# Fitting a minibinder to a response regulator receiver domain

The surface covered by this minibinder was a largely hydrophobic helical patch, bordered by charged residues and a loop, on a response regulator receiver domain-containing protein from Rhodanobacteraceae.

Target sequence: MAKDNLVLLVEDDADTREVMALLLDAAGYQVLSARDAKAGIRLMDEQPEIDVIVTDVNIGGGQDGISMAEELRRRGSNAAVVVISGDPEASSDRLGPTATFLPKPYDRKALLAAIADARARNARACTVADEGKPPYSGLSH

Starting binder, 86 residues: SEIEAIAKRLKSVAKKMSAPEAVEYLADELEKMFKRHKKEHGGLSDKTIAKLRKEVKVEAADFVLSGMDLELLMKILQKYEDILNQ

Structure prediction before any mutation:
């Protein structure tokens, strides 16, 4: 059970990425870091056991963090999602009910609480997931 | 207060740095305090100072990501002041 804390961290600013990884590591997470959505998707493909995604909205490279999270969900990821935003009002309309926003600025306590909240939301969604998940019956046609 | 004055000085220097540099600077500054205390009063091993420095780094990272909240830095400084005065 202790090994279940694999986090994908997506942040385009190398300085912020390093400091965030340090905080997450100190909290007992194993951290995989990506500088953009393309790298984040590649890491998820390689490591499907990643169970938390922490991403900034603005991560450069053409695809933002919300679009990346939506794409990963479409590919079948059940990872909990935390989206970090300096302007949560601008971002909130785009994000589904299962993700948790973390406004900037934040401290370690807020970051860890956001991850816990995202996991709780994700666990509730899994309890009723058959309603929101494409039915397997599509193959029985 | 003395803690507040120290905190303001450290924050003033730290905010001119990149986030990782600020974290390392704050860890270095508190490590200097631990080493000075050891030299003057004893009671801290080099092993203990290394452990304290690792803990300070995590708290410094917390301070930097908080947007350099002065109250948080004052709490960090007070914590280690209390440890040194045990």
């Amino acid at each position: 059970m202790a090994k279940d804390n694999l986090v994908l961290l997506v942040e385009d600013d190398a300085d912020t990425r390093e400091v965030m990884a340090l905080l997450l590591d100190a909290a007992g997470y194993q951290v995989l870091s990506a500088r953009d959505a393309k790298a984040g998707i590649r890491l998820m493909d390689e490591q499907p056991e990643i169970d938390v995604i922490v991403t900034d909205v603005n991560i450069g490279g053409g695809q933002d963090g919300i679009s990346m999270a939506e794409e990963l969900r479409r590919r079948g990821s059940n990872a909990a999602v935390v989206v970090i935003s300096g302007d949560p009002e601008a971002s909130s309309d785009r994000l589904g009910p299962t993700a948790t926003f973390l406004p900037k600025p934040y401290d370690r306590k807020a970051l860890l609480a956001a991850i816990a909240d995202a996991r709780a939301r994700n666990a509730r969604a899994c309890t009723v997931a058959d309603e929101g998940k494409p039915p397997y019956s599509g193959l029985s046609h | 207060s003395e803690i507040e004055a120290i905190a303001k000085r450290l924050k003033s220097v730290a905010k001119k740095m990149s986030a990782p540099e600020a974290v390392e600077y704050l860890a270095d500054e508190l490590e200097k305090m631990f080493k000075r205390h050891k030299k003057e009063h004893g009671g801290l091993s080099d092993k203990t100072i290394a452990k304290l420095r690792k803990e300070v780094k995590v708290e410094a990272a917390d301070f930097v990501l908080s947007g350099m909240d002065l109250e948080l830095l004052m709490k960090i400084l007070q914590k280690y002041e209390d440890i040194l005065n045990q």

On binder helix 2, Ala19, Pro20 and Val23 together covered target Asp15, Glu18 and Val19. Binder helix 3 lay across target Val19, Met20, Leu22, Leu23 and Ala26 and reached Tyr106, Asp107 and Arg108.

All structures, and every verdict on whether a change helped, harmed or preserved binding, were computed rather than measured. Each candidate was built from and compared with the reference, the best design up to that point.

## 1. A61V/D62V

A61V/D62V was predicted to weaken binding. In the reference, binder Ala61 rested against target Leu23, while binder Asp62 lay against target Arg108 and hydrogen-bonded to its backbone. The candidate could not be placed reliably. Valine adds bulk at 61 and removes the hydrogen-bond acceptor at 62, and either could have mattered.

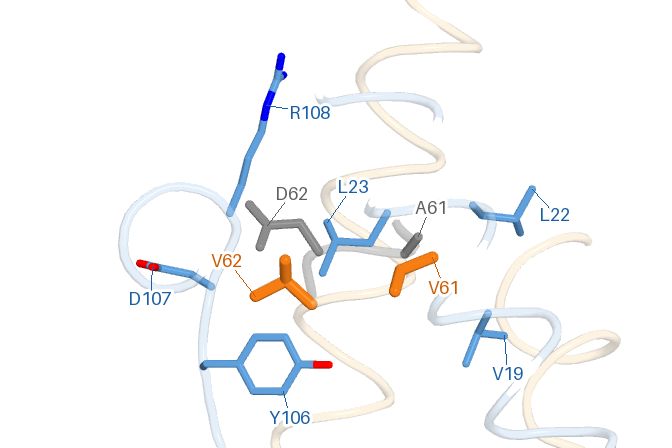
A61V/D62V near target Leu23 and Arg108, with old side chains gray, new ones orange and target residues blue. In every panel, a dashed line is a polar contact in that particular model; the text goes by what most predictions agree on, which may be fewer bonds.

## 2. A61I/D62Y

A61I/D62Y was inferior by the score and gave no trustworthy bound structure. Both side chains grew, possibly crowding target Leu23 and Arg108. Removing the negative charge near target Asp107 was not enough to make either pair favorable.

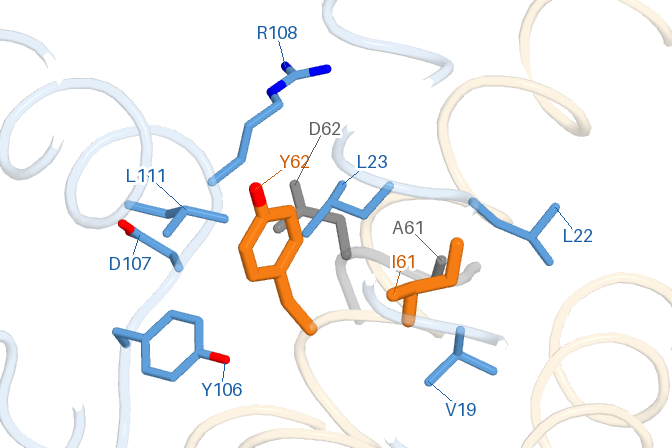
A61I/D62Y with target Leu23, Asp107, Arg108 and Leu111.

## 3. A61L

A61L alone was predicted to be damaging. Its binding geometry was uncertain, but with binder Asp62 intact, the result suggested that the space against target Leu23 suited a small side chain.

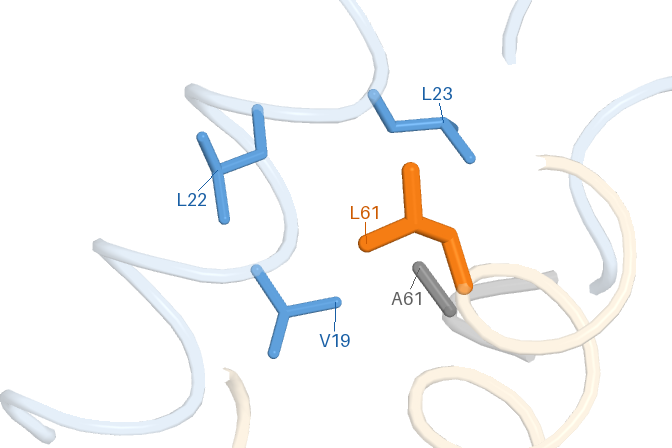
A61L beside target Val19, Leu22 and Leu23.

## 4. S66V

S66V was predicted to be tolerated, without displacing the reference. Binder Ser66 had shared a backbone hydrogen bond with target Tyr106, whereas valine leaned on target Asp107. Binder Leu65 gained target Tyr106 but lost Val19 and Met20, and binder Val23 also lost target Val19. The gains and losses apparently balanced.

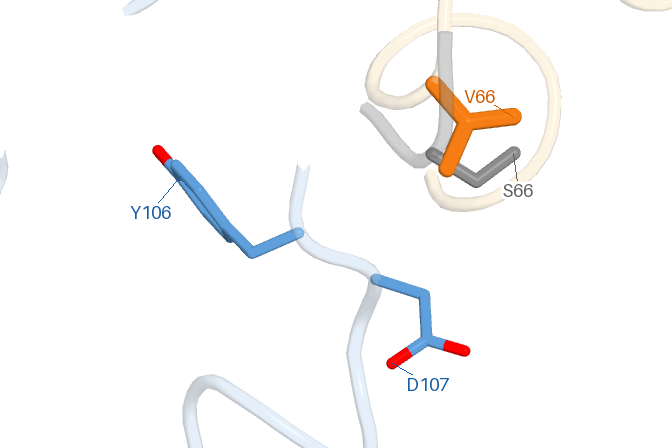
S66V beside target Tyr106 and Asp107.

## 5. S18N

The S18N candidate was expected to be a weaker binder. Ser18, in the binder loop before helix 2, had only grazed target Asp15. No dependable complex emerged with asparagine, so the contacts left this result unexplained.

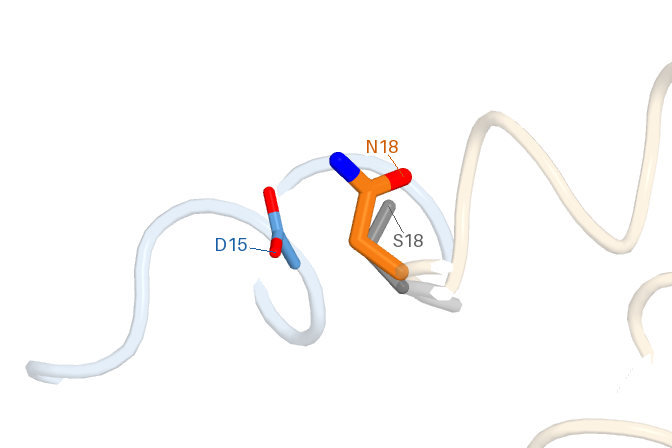
S18N next to target Asp15.

## 6. V58F

V58F was predicted to weaken binding. On binder helix 3, Val58 had nestled against target Ala26 and Arg108. A phenyl ring may have been too large there, although the candidate's placement was too uncertain to show this.

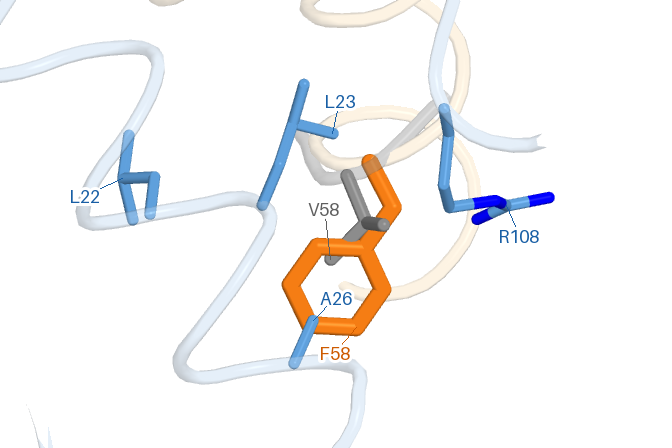
V58F with target Leu22, Leu23, Ala26 and Arg108.

## 7. A19V

A19V was inferior by the score. Binder Ala19 had sat against target Asp15, and the valine variant found no convincing orientation. A branched hydrophobic group perhaps fitted this polar edge poorly.

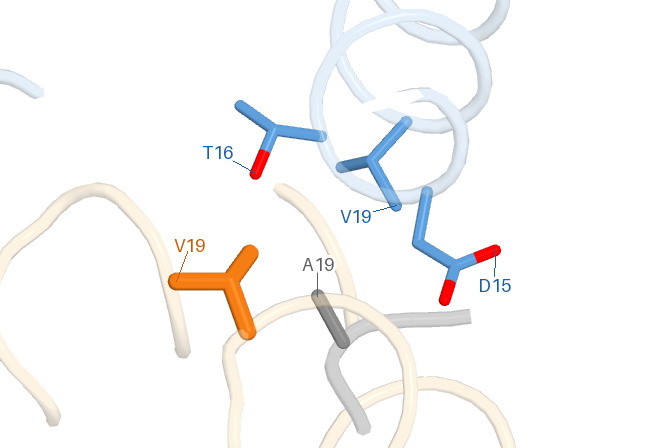
A19V near target Asp15, Thr16 and Val19.

## 8. A19K

A19K was predicted to strengthen binding, and this candidate became the reference. Where alanine had pressed against target Asp15, lysine only brushed Asp15, Thr16 and Val19. Attraction between its positive charge and this acidic edge was a likelier explanation than packing, though no salt bridge appeared.

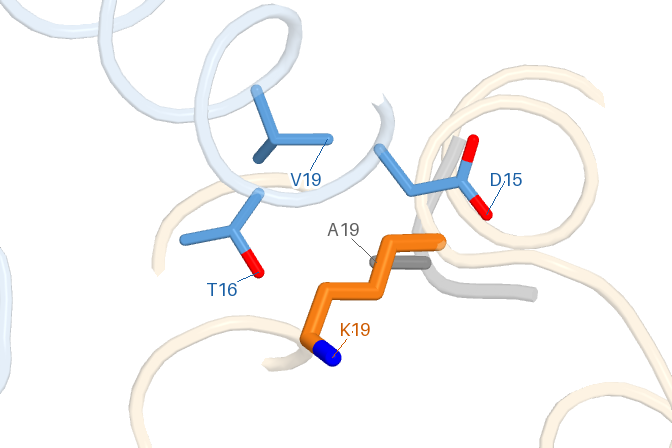
A19K near target Asp15, Thr16 and Val19.

## 9. D82E

D82E left predicted binding about the same and was not kept. Neither acid made lasting contact with the target from binder helix 4, consistent with a neutral exchange.

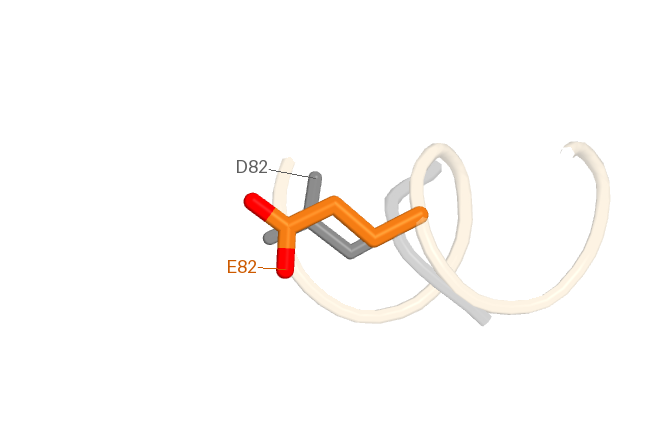
D82E, with no target residue near enough to draw.

## 10. L65I

L65I was predicted to strengthen binding greatly and joined Lys19 in the reference. Isoleucine, on binder helix 3, retained leucine's contacts with target Val19, Met20 and Leu23 and added Tyr106. The two residues are isomers, so the gain probably came from shape: branching nearer the backbone seemed to suit this hydrophobic patch.

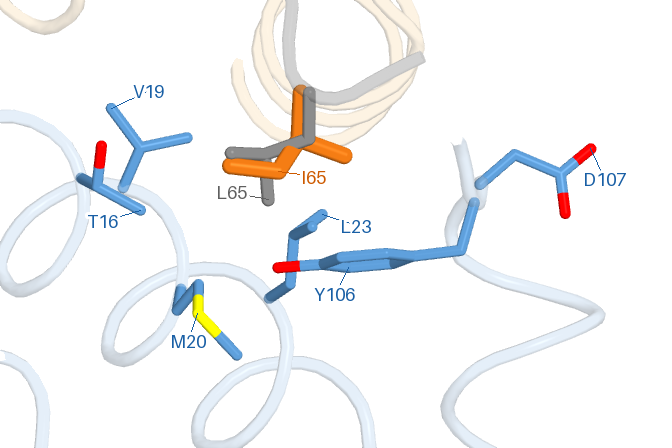
L65I among target Val19, Met20, Leu23 and Tyr106.

## 11. K38A

K38A was predicted to be neutral, and the reference stood. At this position on binder helix 2, neither lysine nor alanine engaged the target consistently, so there was presumably little to lose.

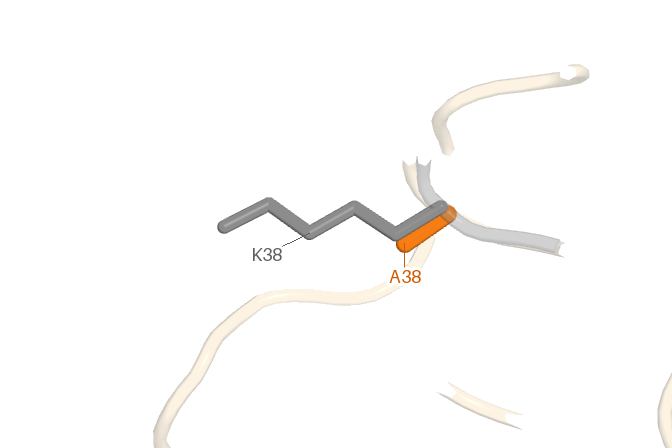
K38A, with no target residue within drawing range.

## 12. S18W/P20H

S18W/P20H was predicted to be severely damaging. Binder Pro20 had covered target Asp15, Glu18 and Val19. Histidine kept Glu18 and hydrogen-bonded to Asp15 but lost Val19. Target Asp15 also gained packing from binder Trp18 and a hydrogen bond from the binder's Lys19 backbone. These additions may not have repaid the loss of proline's packing and rigidity, but neither change was tested alone.

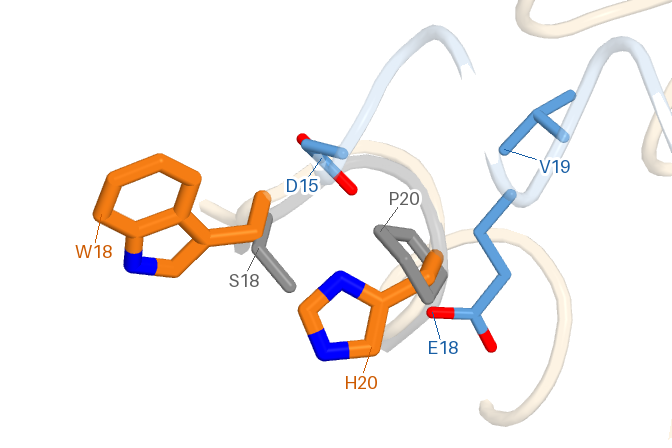
S18W/P20H with target Asp15, Glu18 and Val19.

## 13. P20S/V58T

The P20S/V58T candidate was expected to be a much weaker binder. Binder Thr58 preserved the contacts with target Ala26 and Arg108. Binder Ser18, Ser20 and the Lys19 backbone hydrogen-bonded to target Asp15, but proline's packing vanished and binder Val23 lost target Val19. New hydrogen bonds must compete with water and may repay lost packing poorly, although the polar threonine could also have contributed.

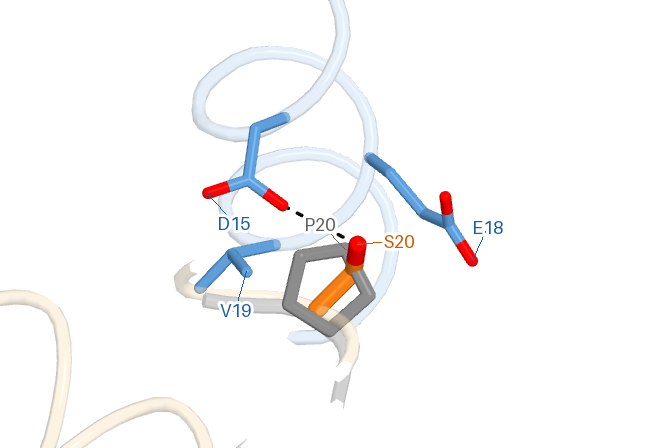
P20S with target Asp15, Glu18 and Val19.

## 14. V23A

V23A was predicted to weaken binding. Val23 on binder helix 2 had touched target Val19, whereas alanine made no persistent contact. Its methyl group was probably too short to cover that hydrophobic surface.

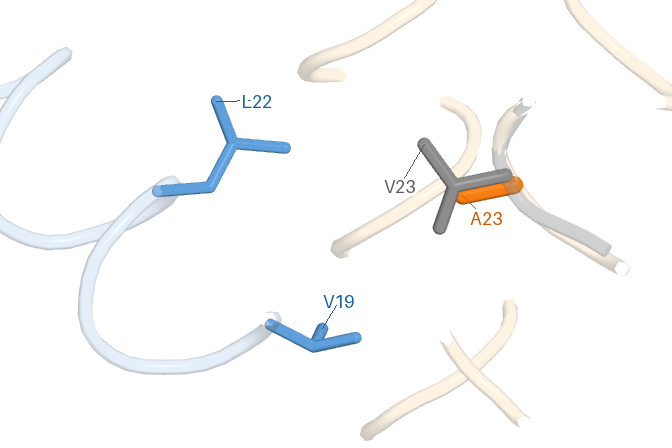
V23A beside target Val19 and Leu22.

## 15. K19Q

K19Q was far inferior by the score. In the current reference, binder Lys19 lay against target Asp15, while glutamine instead hydrogen-bonded to target Thr16. Binder Val23 lost target Val19, and binder Ile65 lost target Met20. Lysine's advantage over alanine, valine and glutamine pointed to a preference for positive charge.

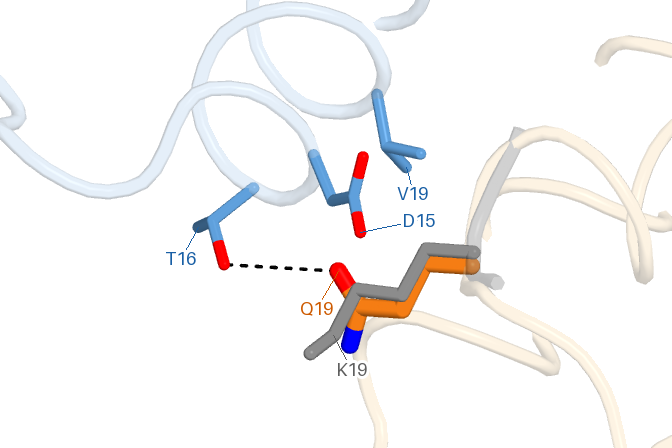
K19Q near target Asp15, Thr16 and Val19.

## 16. I65H

I65H was predicted to weaken binding sharply. Histidine kept target Met20, Leu23 and Tyr106, even hydrogen-bonding to the last, but lost Val19. Binder Lys19 and Val23 lost their packing, and the salt bridge from binder Glu59 to target Arg108 disappeared. A polar ring seemed ill suited to the hydrophobic center.

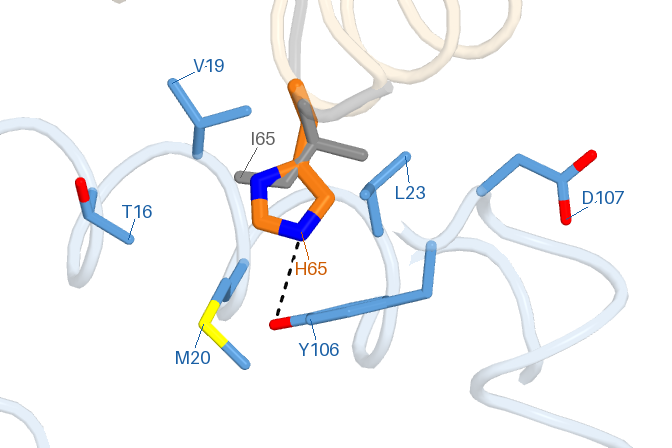
I65H among target Val19, Met20, Leu23 and Tyr106.

## 17. S18H/I65Y

S18H/I65Y was predicted to be highly damaging, and no reliable bound arrangement emerged. Tyrosine may have overfilled the space that isoleucine occupied against target Val19, Met20, Leu23 and Tyr106. Its effect could not be separated from that of the loop change near target Asp15.

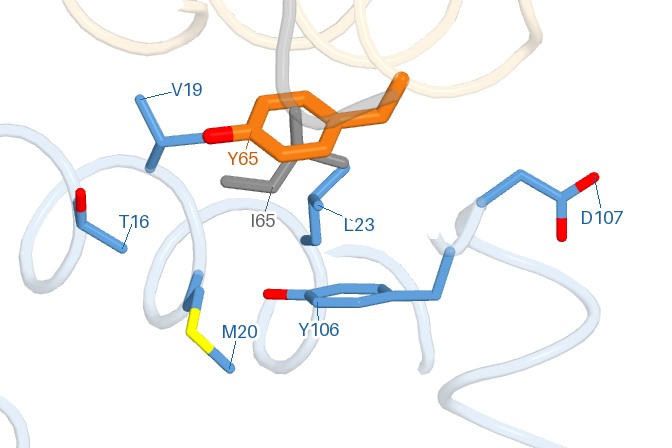
I65Y among target Val19, Met20, Leu23 and Tyr106.

## 18. T48D/E59D

T48D/E59D was predicted to be advantageous, and both changes on binder helix 3 were carried forward. Position 48 had no stable target contact before or after. Shortening binder Glu59 removed its salt bridge to target Arg108, while binder Ser66 regained its backbone hydrogen bond with target Tyr106. The helix may have settled differently, but the contacts did not clearly explain the gain, and neither change could be credited alone.

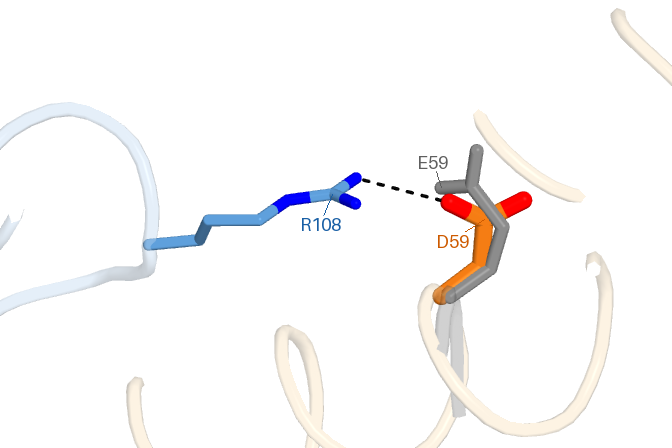
E59D beside target Arg108.

## What the target wanted from a binder

The best design overall carried A19K/T48D/E59D/L65I and was expected to be a far stronger binder than the start, with a confidently modelled interface.

Final sequence: SEIEAIAKRLKSVAKKMSKPEAVEYLADELEKMFKRHKKEHGGLSDKDIAKLRKEVKVDAADFVISGMDLELLMKILQKYEDILNQ

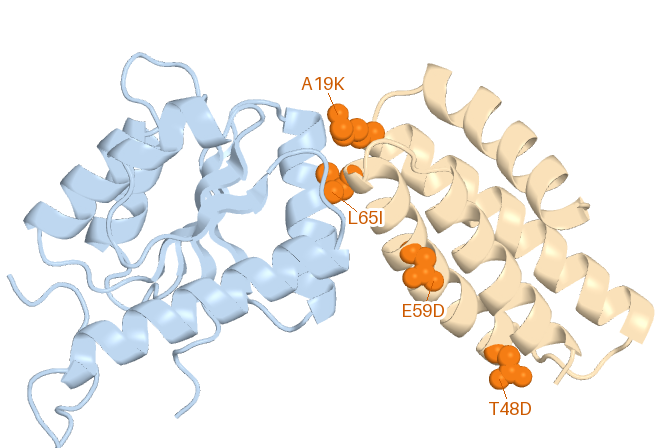
The final complex, with the target pale blue, the binder pale orange and side chains that differ from the start as orange spheres.

At the center, the predictions favored a branched aliphatic side chain, binder Ile65, against target Val19, Met20, Leu23 and Tyr106. Nearby they favored compact residues: binder Ala61 against target Leu23, and binder Val58 against target Ala26 and Arg108. Binder Asp62 and Ser66 hydrogen-bonded to the target backbone, although Asp62 was never changed alone and position 66 tolerated valine.

At the acidic edge, the predictions favored a positive binder Lys19 near target Asp15, with binder Pro20 and Val23 covering target Val19. They also preferred binder Asp48 and Asp59 as a pair, for unclear reasons. They argued against extra bulk at binder positions 58 and 61, a shorter side chain at 23, asparagine at 18 and a polar ring at 65. Candidates that gained hydrogen bonds while giving up packing on target Val19 were consistently predicted to bind much more weakly.